A binder at this site on the N-acetyltransferase domain-containing protein has to cover exposed hydrophobic side chains, spread across a helix and a neighbouring strand, while accommodating the lysines and glutamines around them. Burying the first group is generally favourable, but burying the second costs hydration unless the binder supplies polar partners. The binder here is a nanobody. All structures and mutational effects described are computed, and none comes from experiment.

Target sequence: MYQDCIVTECLQYPDFTCVVLYKKLIIGFGILVPDIGFEESYISFFLIRPEWRKAGIGTFMLYHLIQTSMGKDVTLHVSATNPALILYQKFGFKIEQFVQDFYDKYMTTGAKESRHALFLRLSR

Starting nanobody: QVQLQESGGGLVQAGGSLRLSCAASGSISDYYILTWYRQAPGKQREWVATMINGESTYYASSVEGRFTLSRDNAKNTVYLQMNSLKPEDTAVYYCNLVDEDDDYWGQGTQVTVSS

Predicted complex (target, then binder):
Amino acid sequence: MYQDCIVTECLQYPDFTCVVLYKKLIIGFGILVPDIGFEESYISFFLIRPEWRKAGIGTFMLYHLIQTSMGKDVTLHVSATNPALILYQKFGFKIEQFVQDFYDKYMTTGAKESRHALFLRLSR
Amino acid sequence: QVQLQESGGGLVQAGGSLRLSCAASGSISDYYILTWYRQAPGKQREWVATMINGESTYYASSVEGRFTLSRDNAKNTVYLQMNSLKPEDTAVYYCNLVDEDDDYWGQGTQVTVSS
């Protein structure tokens, strides 16, 4: 069971960072930005090593990050081809917007993955 | 494991219609995202339309009002009905399925719209 989060490195939002370790290896990492205009929060990172995705730590990490939002809406962007989208939907996140070319500045030309994002909101 | 097979492409005159099919083999979760992309020669892959869990649909502005996603009630098949086709719609169309385990891609079907 990987329930504890250890803040190992987050210079900007240490109280809103979730790190999951297995034998000193980081297997999950997430950051919530708590005050976007004092009205909502934003998950800026949510990563789980592929070999650990079926162990339920994504559910636990997401639950924890949402609780740190203190009842504010939680928002995020996710690639249309990222399986994490399914996890977010199971938590009740709703797609509000398709953002064309959202990742364009971060991706090498000729990439085969989606450059587009879905903007999601969990209403609280 | 899921395998995807596109079909229904072909040659059609401008203003005509085609219906593309994306058939999935294997078991599909109640939670999935099925997306159509297209790629013309020498261009980057372009998002066309997305269906979520067989219900919610979203479309690129270039095709909205002309293309419609639907699914067969009894089958693992999603359709893209393409109406009022334009030469600019010429491309290889790919379907992509994302489920809880992985993402899957078909091999594509050619759509050619002549003037």

Numbering runs sequentially along each chain and follows no antibody scheme. In the starting model, CDR1 covers the target helix, with Tyr31 against target Ile86 and Lys90, and Ile33 against target Leu85 and Ile86. CDR2 residues Ile52 and Tyr58 meet Ile95 on the target strand, while framework Trp47 rests on target Phe98 and His116. In CDR3, Val98 lies against target Thr81 and Pro83, and Glu100 and Asp101 form salt bridges with target Lys90 and Lys54, respectively. Each mutant is made from the incumbent, the best design so far.

Once D102K+D103G is introduced, the nanobody becomes a far weaker predicted binder. These CDR3 aspartates only graze target Pro83 and Thr81, respectively, yet the mutant cannot be placed with confidence. Such light contacts do not explain the loss, which may reflect altered charge or loop shape.

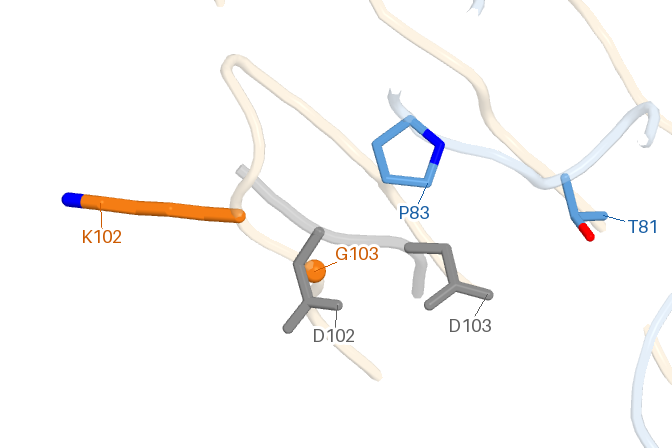
D102K+D103G is shown near target Thr81 and Pro83, with old side chains in gray, new ones in orange and target residues in blue. The close-ups each come from a single predicted structure, whose polar contacts are dashed; some don't hold up in repeat predictions, and the text doesn't count them.

The Y31E+D101L change seems to hurt predicted binding badly. It removes both the ring lying on target Ile86 and Lys90 and the carboxylate paired with target Lys54, and no reliable pose remains. Either loss could be responsible.

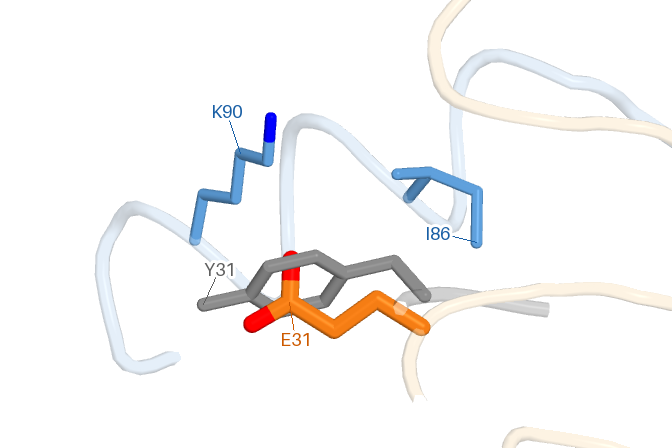
Y31E is shown with target Ile86 and Lys90.

Once D99V is in the sequence, affinity is expected to be much lower. Asp99 in CDR3 hardly reaches target Pro83 and Ile86, but replacing it alone leaves the binding mode uncertain. The aspartate may support the loop's conformation in a way that a branched, nonpolar valine cannot.

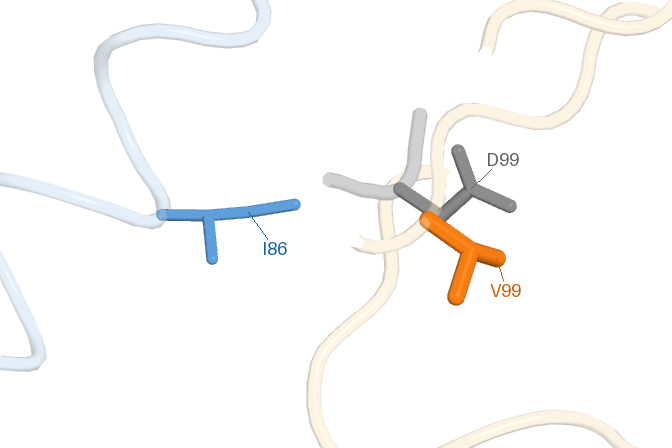
D99V is shown beside target Ile86.

With Y31R+D102V, the modelled binder becomes far weaker and has no dependable pose. Arginine replaces the aromatic contact with target Ile86 and Lys90 and could be repelled by that lysine. Its effect cannot be separated from that of losing binder Asp102.

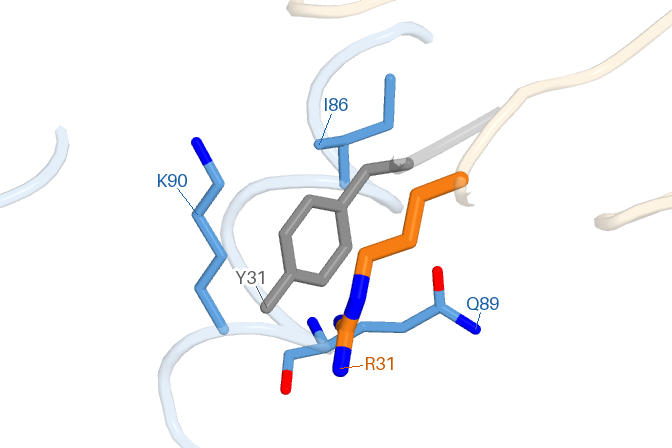
Y31R is shown with target Ile86, Gln89 and Lys90.

The Y58W+D102G change appears to hurt computed binding. Tryptophan enlarges the CDR2 ring that rests on target Ile95, while glycine may loosen CDR3. The mutant's placement is too uncertain to tell whether bulk or flexibility matters more.

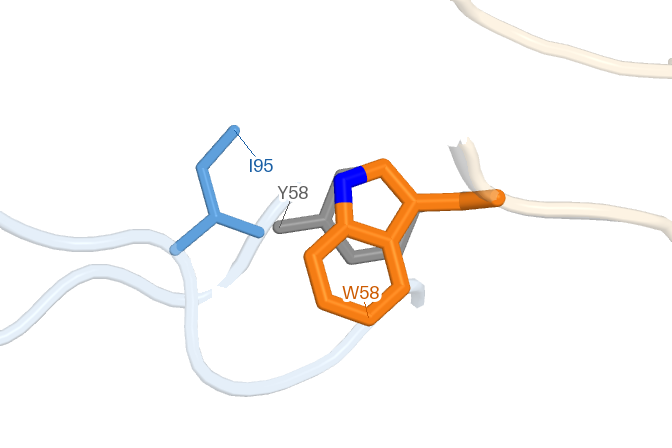
Y58W is laid onto the earlier design's pose beside target Ile95.

With I33V+D103G in the sequence, predicted affinity is lower. Valine shortens the side chain covering target Leu85 and Ile86, and glycine removes the one skimming target Thr81. Poorer packing is plausible, although there is no trustworthy pose to show it.

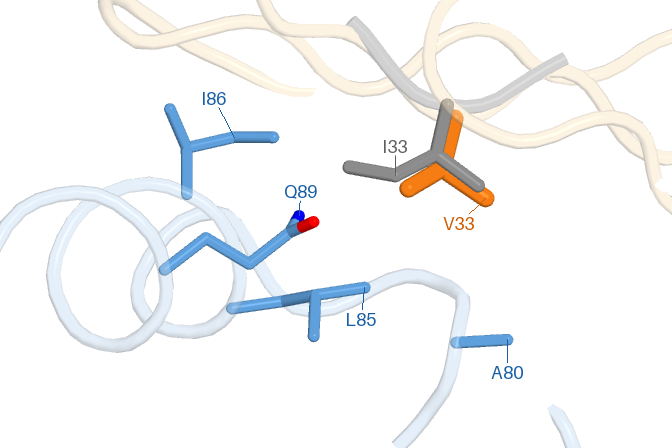
I33V is shown among target Ala80, Leu85, Ile86 and Gln89.

Once Y58F+D102M is introduced, the binder is predicted to weaken. Phenylalanine keeps the ring that meets target Ile95 but drops its hydroxyl, and methionine removes a charge near target Pro83. No convincing complex emerges, so the cause stays open and the starting design remains the incumbent.

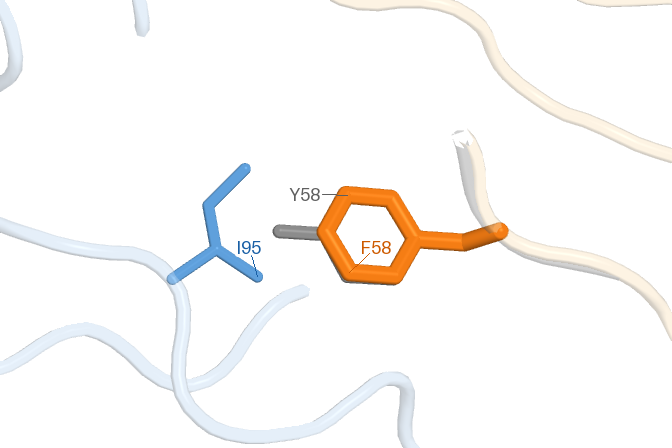
Y58F is overlaid on the earlier design's pose next to target Ile95.

The I52N+D103N change seems to help predicted binding, and both mutations enter the incumbent. Binder residue 52 gives up its contact with target Ile95 and now just brushes target Gln89, while Asn103 settles against target Thr81, which the aspartate only grazed. The pose shifts, and binder Glu100 stops packing against target Lys90 but keeps the salt bridge. A neutral amide may be easier than a carboxylate to bring against the threonine, though neither mutation is tested alone.

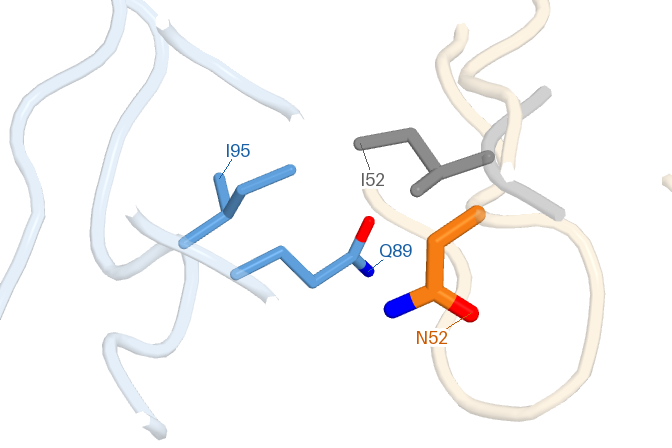
I52N is shown with target Gln89 and Ile95.

Once Y58R+E100G is in place, affinity is expected to fall sharply. Glycine removes both the salt bridge to target Lys90 and the packing against target Ile86, while arginine brings a charge toward target Ile95. Both are plausible penalties, and the mutant finds no reliable pose.

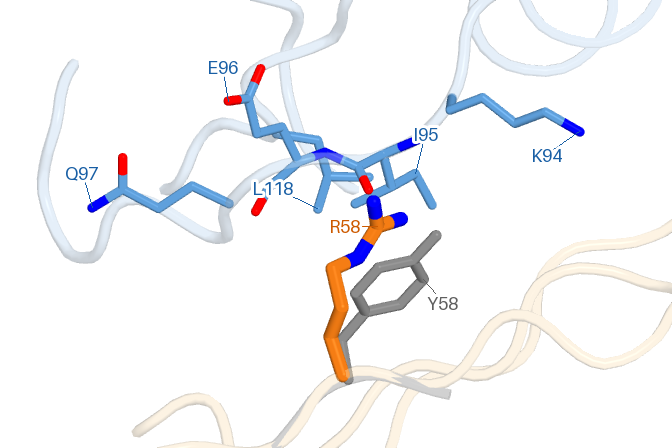
Y58R is laid onto the earlier design's pose near target Lys94, Ile95, Glu96, Gln97 and Leu118.

With Y58V+D102E, the predicted binder is neither clearly tighter nor weaker, and the incumbent stays. Val58 still meets target Ile95, and Glu102 remains at the fringe of target Pro83. Elsewhere, binder Thr50 gains contact with target Leu118, and binder Asn53 and Ser56 hydrogen-bond to target Gln89 and the Ile95 backbone, respectively, but binder Ile33 loses target Ile86. An aromatic ring at position 58 therefore looks dispensable.

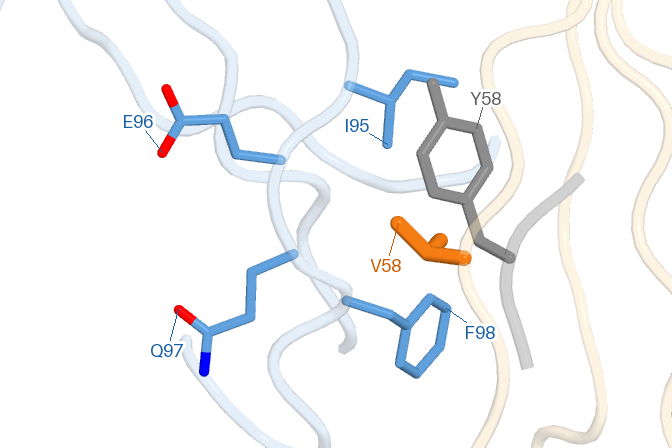
Y58V is shown along target Ile95, Glu96, Gln97 and Phe98.

The I33G+D99F change seems to do severe harm to modelled binding. Glycine strips away the cover for target Leu85 and Ile86, and phenylalanine replaces the CDR3 aspartate already seen to be sensitive. Either could account for the lack of a well-defined complex.

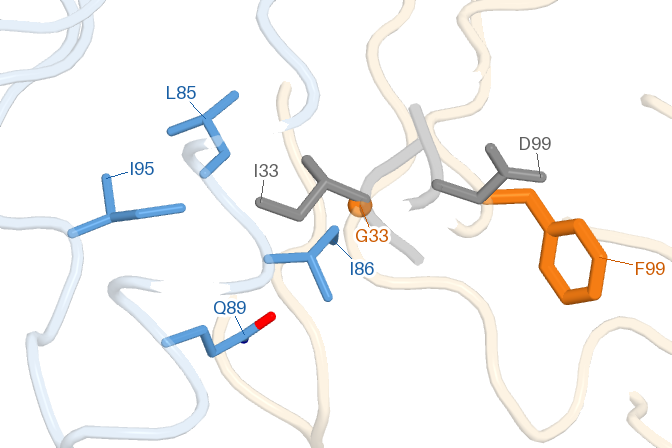
I33G+D99F is overlaid on the earlier design's pose with target Leu85, Ile86, Gln89 and Ile95.

Once V98T is in the sequence, computed affinity is much lower. Binder Val98 sits against target Thr81, and threonine keeps nearly the same shape while exchanging a methyl for a hydroxyl. That alone costs the model its confidence in the pose, suggesting that this position needs a nonpolar surface.

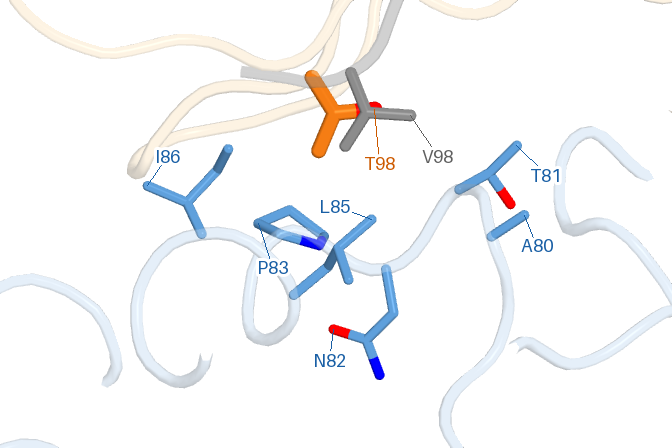
V98T is shown with target Ala80, Thr81, Asn82, Pro83, Leu85 and Ile86.

Introducing D101Q+D102Y makes the nanobody a weaker predicted binder. Gln101 still lies against target Lys54 but cannot form the salt bridge, and Tyr102, despite its size, makes no more than the old glancing contact with target Pro83. The lost charge pair is the likelier cause, although it is not isolated.

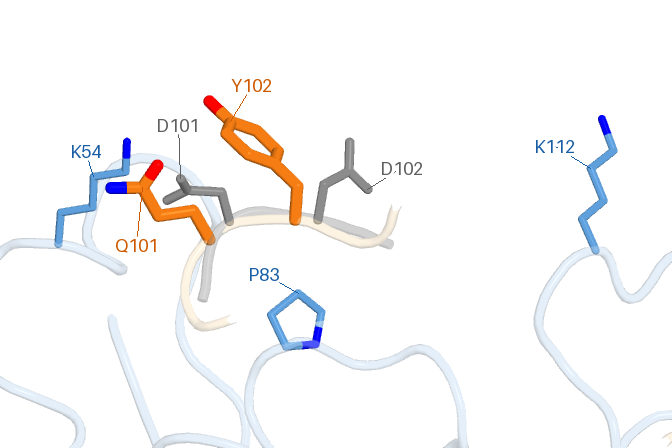
D101Q+D102Y is shown with target Lys54, Pro83 and Lys112.

The N52W+D102S change is predicted to hurt greatly. The original residues make only faint contact with target Gln89 and Pro83, respectively, and the mutant cannot be positioned reliably. Tryptophan may be too large for this part of CDR2, or losing the CDR3 acid may matter.

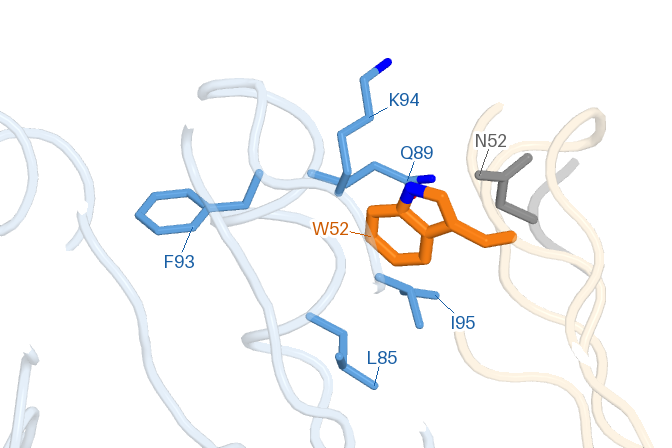
N52W is laid onto the earlier design's pose among target Leu85, Gln89, Phe93, Lys94 and Ile95.

Once Y58L is in the sequence, predicted affinity is higher, and the mutation joins I52N+D103N in the incumbent. Where tyrosine meets only target Ile95, leucine also lies along target Glu96 and Gln97, and binder Ile33 gains contact with target Ile95. This single substitution suggests that a branched aliphatic side chain fits the strand better than a flat ring.

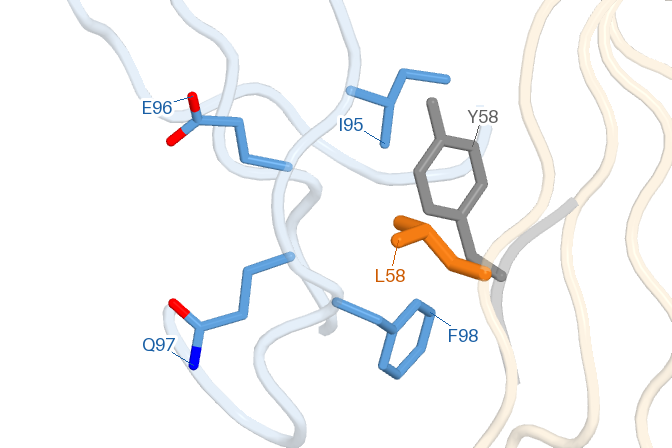
Y58L is shown along target Ile95, Glu96, Gln97 and Phe98.

With I33L+D102L, the modelled binder becomes far weaker and its pose is unresolved. Binder Ile33 spans target Leu85, Ile86 and Ile95 in the incumbent, and moving its branch point could spoil that fit even at equal volume. The leucine replacing binder Asp102 may also contribute.

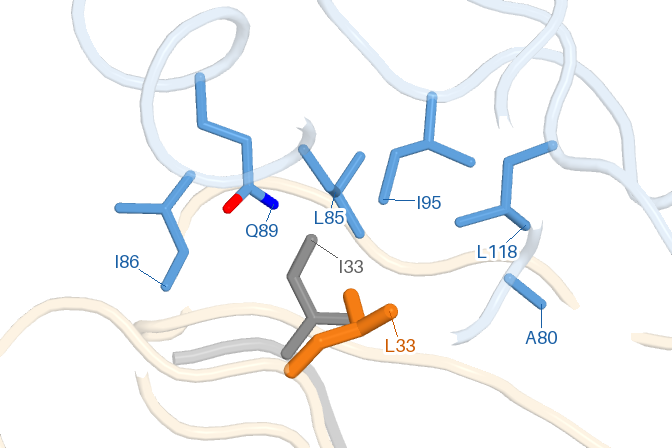
I33L is shown among target Ala80, Leu85, Ile86, Gln89, Ile95 and Leu118.

The L58T change seems to hurt computed binding. Threonine scarcely reaches target Ile95 and loses target Glu96 and Gln97, while binder Ile33 also parts from Ile95. The shorter, more polar side chain apparently cannot cover the strand as leucine does.

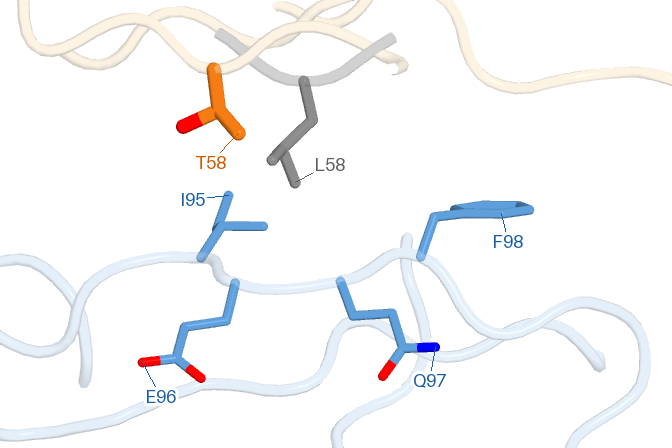
L58T is shown beside target Ile95, Glu96, Gln97 and Phe98.

With L58F+N96A in place, affinity is expected to be far lower. Phe58 keeps only Ile95 on the target strand, and binder Ala96 loses the asparagine's slight contact with target Thr81. Binder Tyr31 picks up target Ile86, but binder Ile33 loses target Ile95. The ring again seems a poorer fit than leucine, though the size of the drop may owe something to N96A.

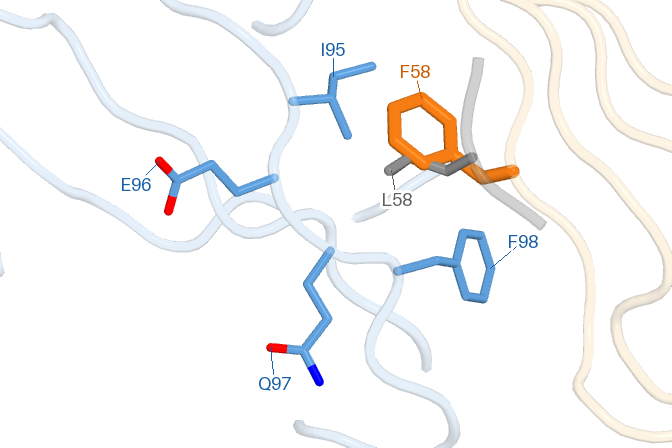
L58F is shown with target Ile95, Glu96, Gln97 and Phe98.

Once Y31W+Y32W is introduced, the nanobody becomes a tighter predicted binder, and both mutations are kept. In the incumbent, Tyr31 rests only on target Lys90, whereas Trp31 extends across target Ile86, Gln89 and Lys90. Trp32, like the tyrosine before it, merely skims target Ile86 and Gln89. Binder Ile33 and Asn52 now press against Gln89, and Asn52 also hydrogen-bonds to it. The contacts point to the broader ring at position 31, but a supporting role for Trp32 cannot be excluded.

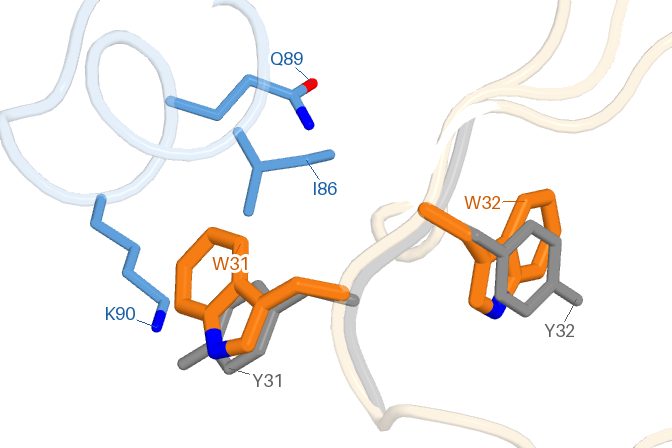
Y31W+Y32W is shown with target Ile86, Gln89 and Lys90.

The best design overall carries Y31W+Y32W+I52N+Y58L+D103N. Its interface is modelled with confidence, and it is predicted to bind far better than the starting nanobody.

Final sequence: QVQLQESGGGLVQAGGSLRLSCAASGSISDWWILTWYRQAPGKQREWVATMNNGESTLYASSVEGRFTLSRDNAKNTVYLQMNSLKPEDTAVYYCNLVDEDDNYWGQGTQVTVSS

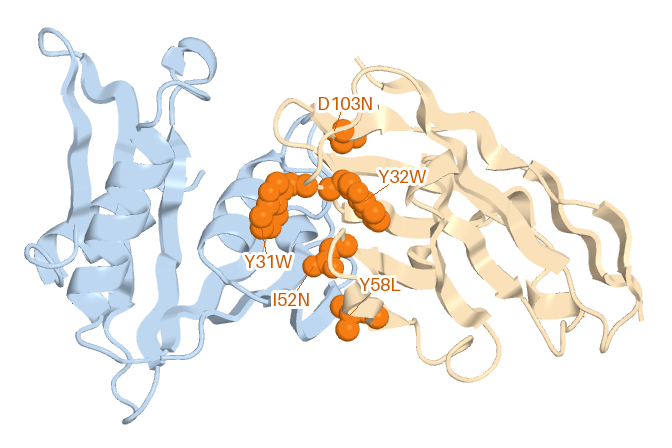
The whole final complex is shown with the target in pale blue, the binder in pale orange and the side chains that differ from the start as orange spheres.

For this target, the predictions favour a closely fitted hydrophobic centre with polar partners around it. On the binder, that means a broad aromatic at position 31 over target Ile86, Gln89 and Lys90, and isoleucine at 33 against target Leu85, Gln89 and Ile95. Leucine at 58 along the target strand and nonpolar valine at 98 against target Thr81 are backed by single mutations. Framework Tyr37 and Trp47 cover target Phe98, and framework Gln44 hydrogen-bonds to target Arg115, although no mutant probes them.

Among the polar positions, the models favour acids at binder 100 and 101 to pair with target Lys90 and Lys54, and small amides at 52 and 103 facing target Gln89 and Thr81. Binder Asp99 is worth keeping despite its slight contacts. An acid at 102 is also the cautious choice, since every mutant lacking one fares worse, though each carries a second mutation.

The predictions argue most directly against threonine at binder 58 or 98 and valine at 99. With the weaker evidence of paired mutations, they also discourage charge at 31, shortening or rebranching at 33, tryptophan at 52, arginine or other aromatic rings at 58, and glycine substitutions in CDR3.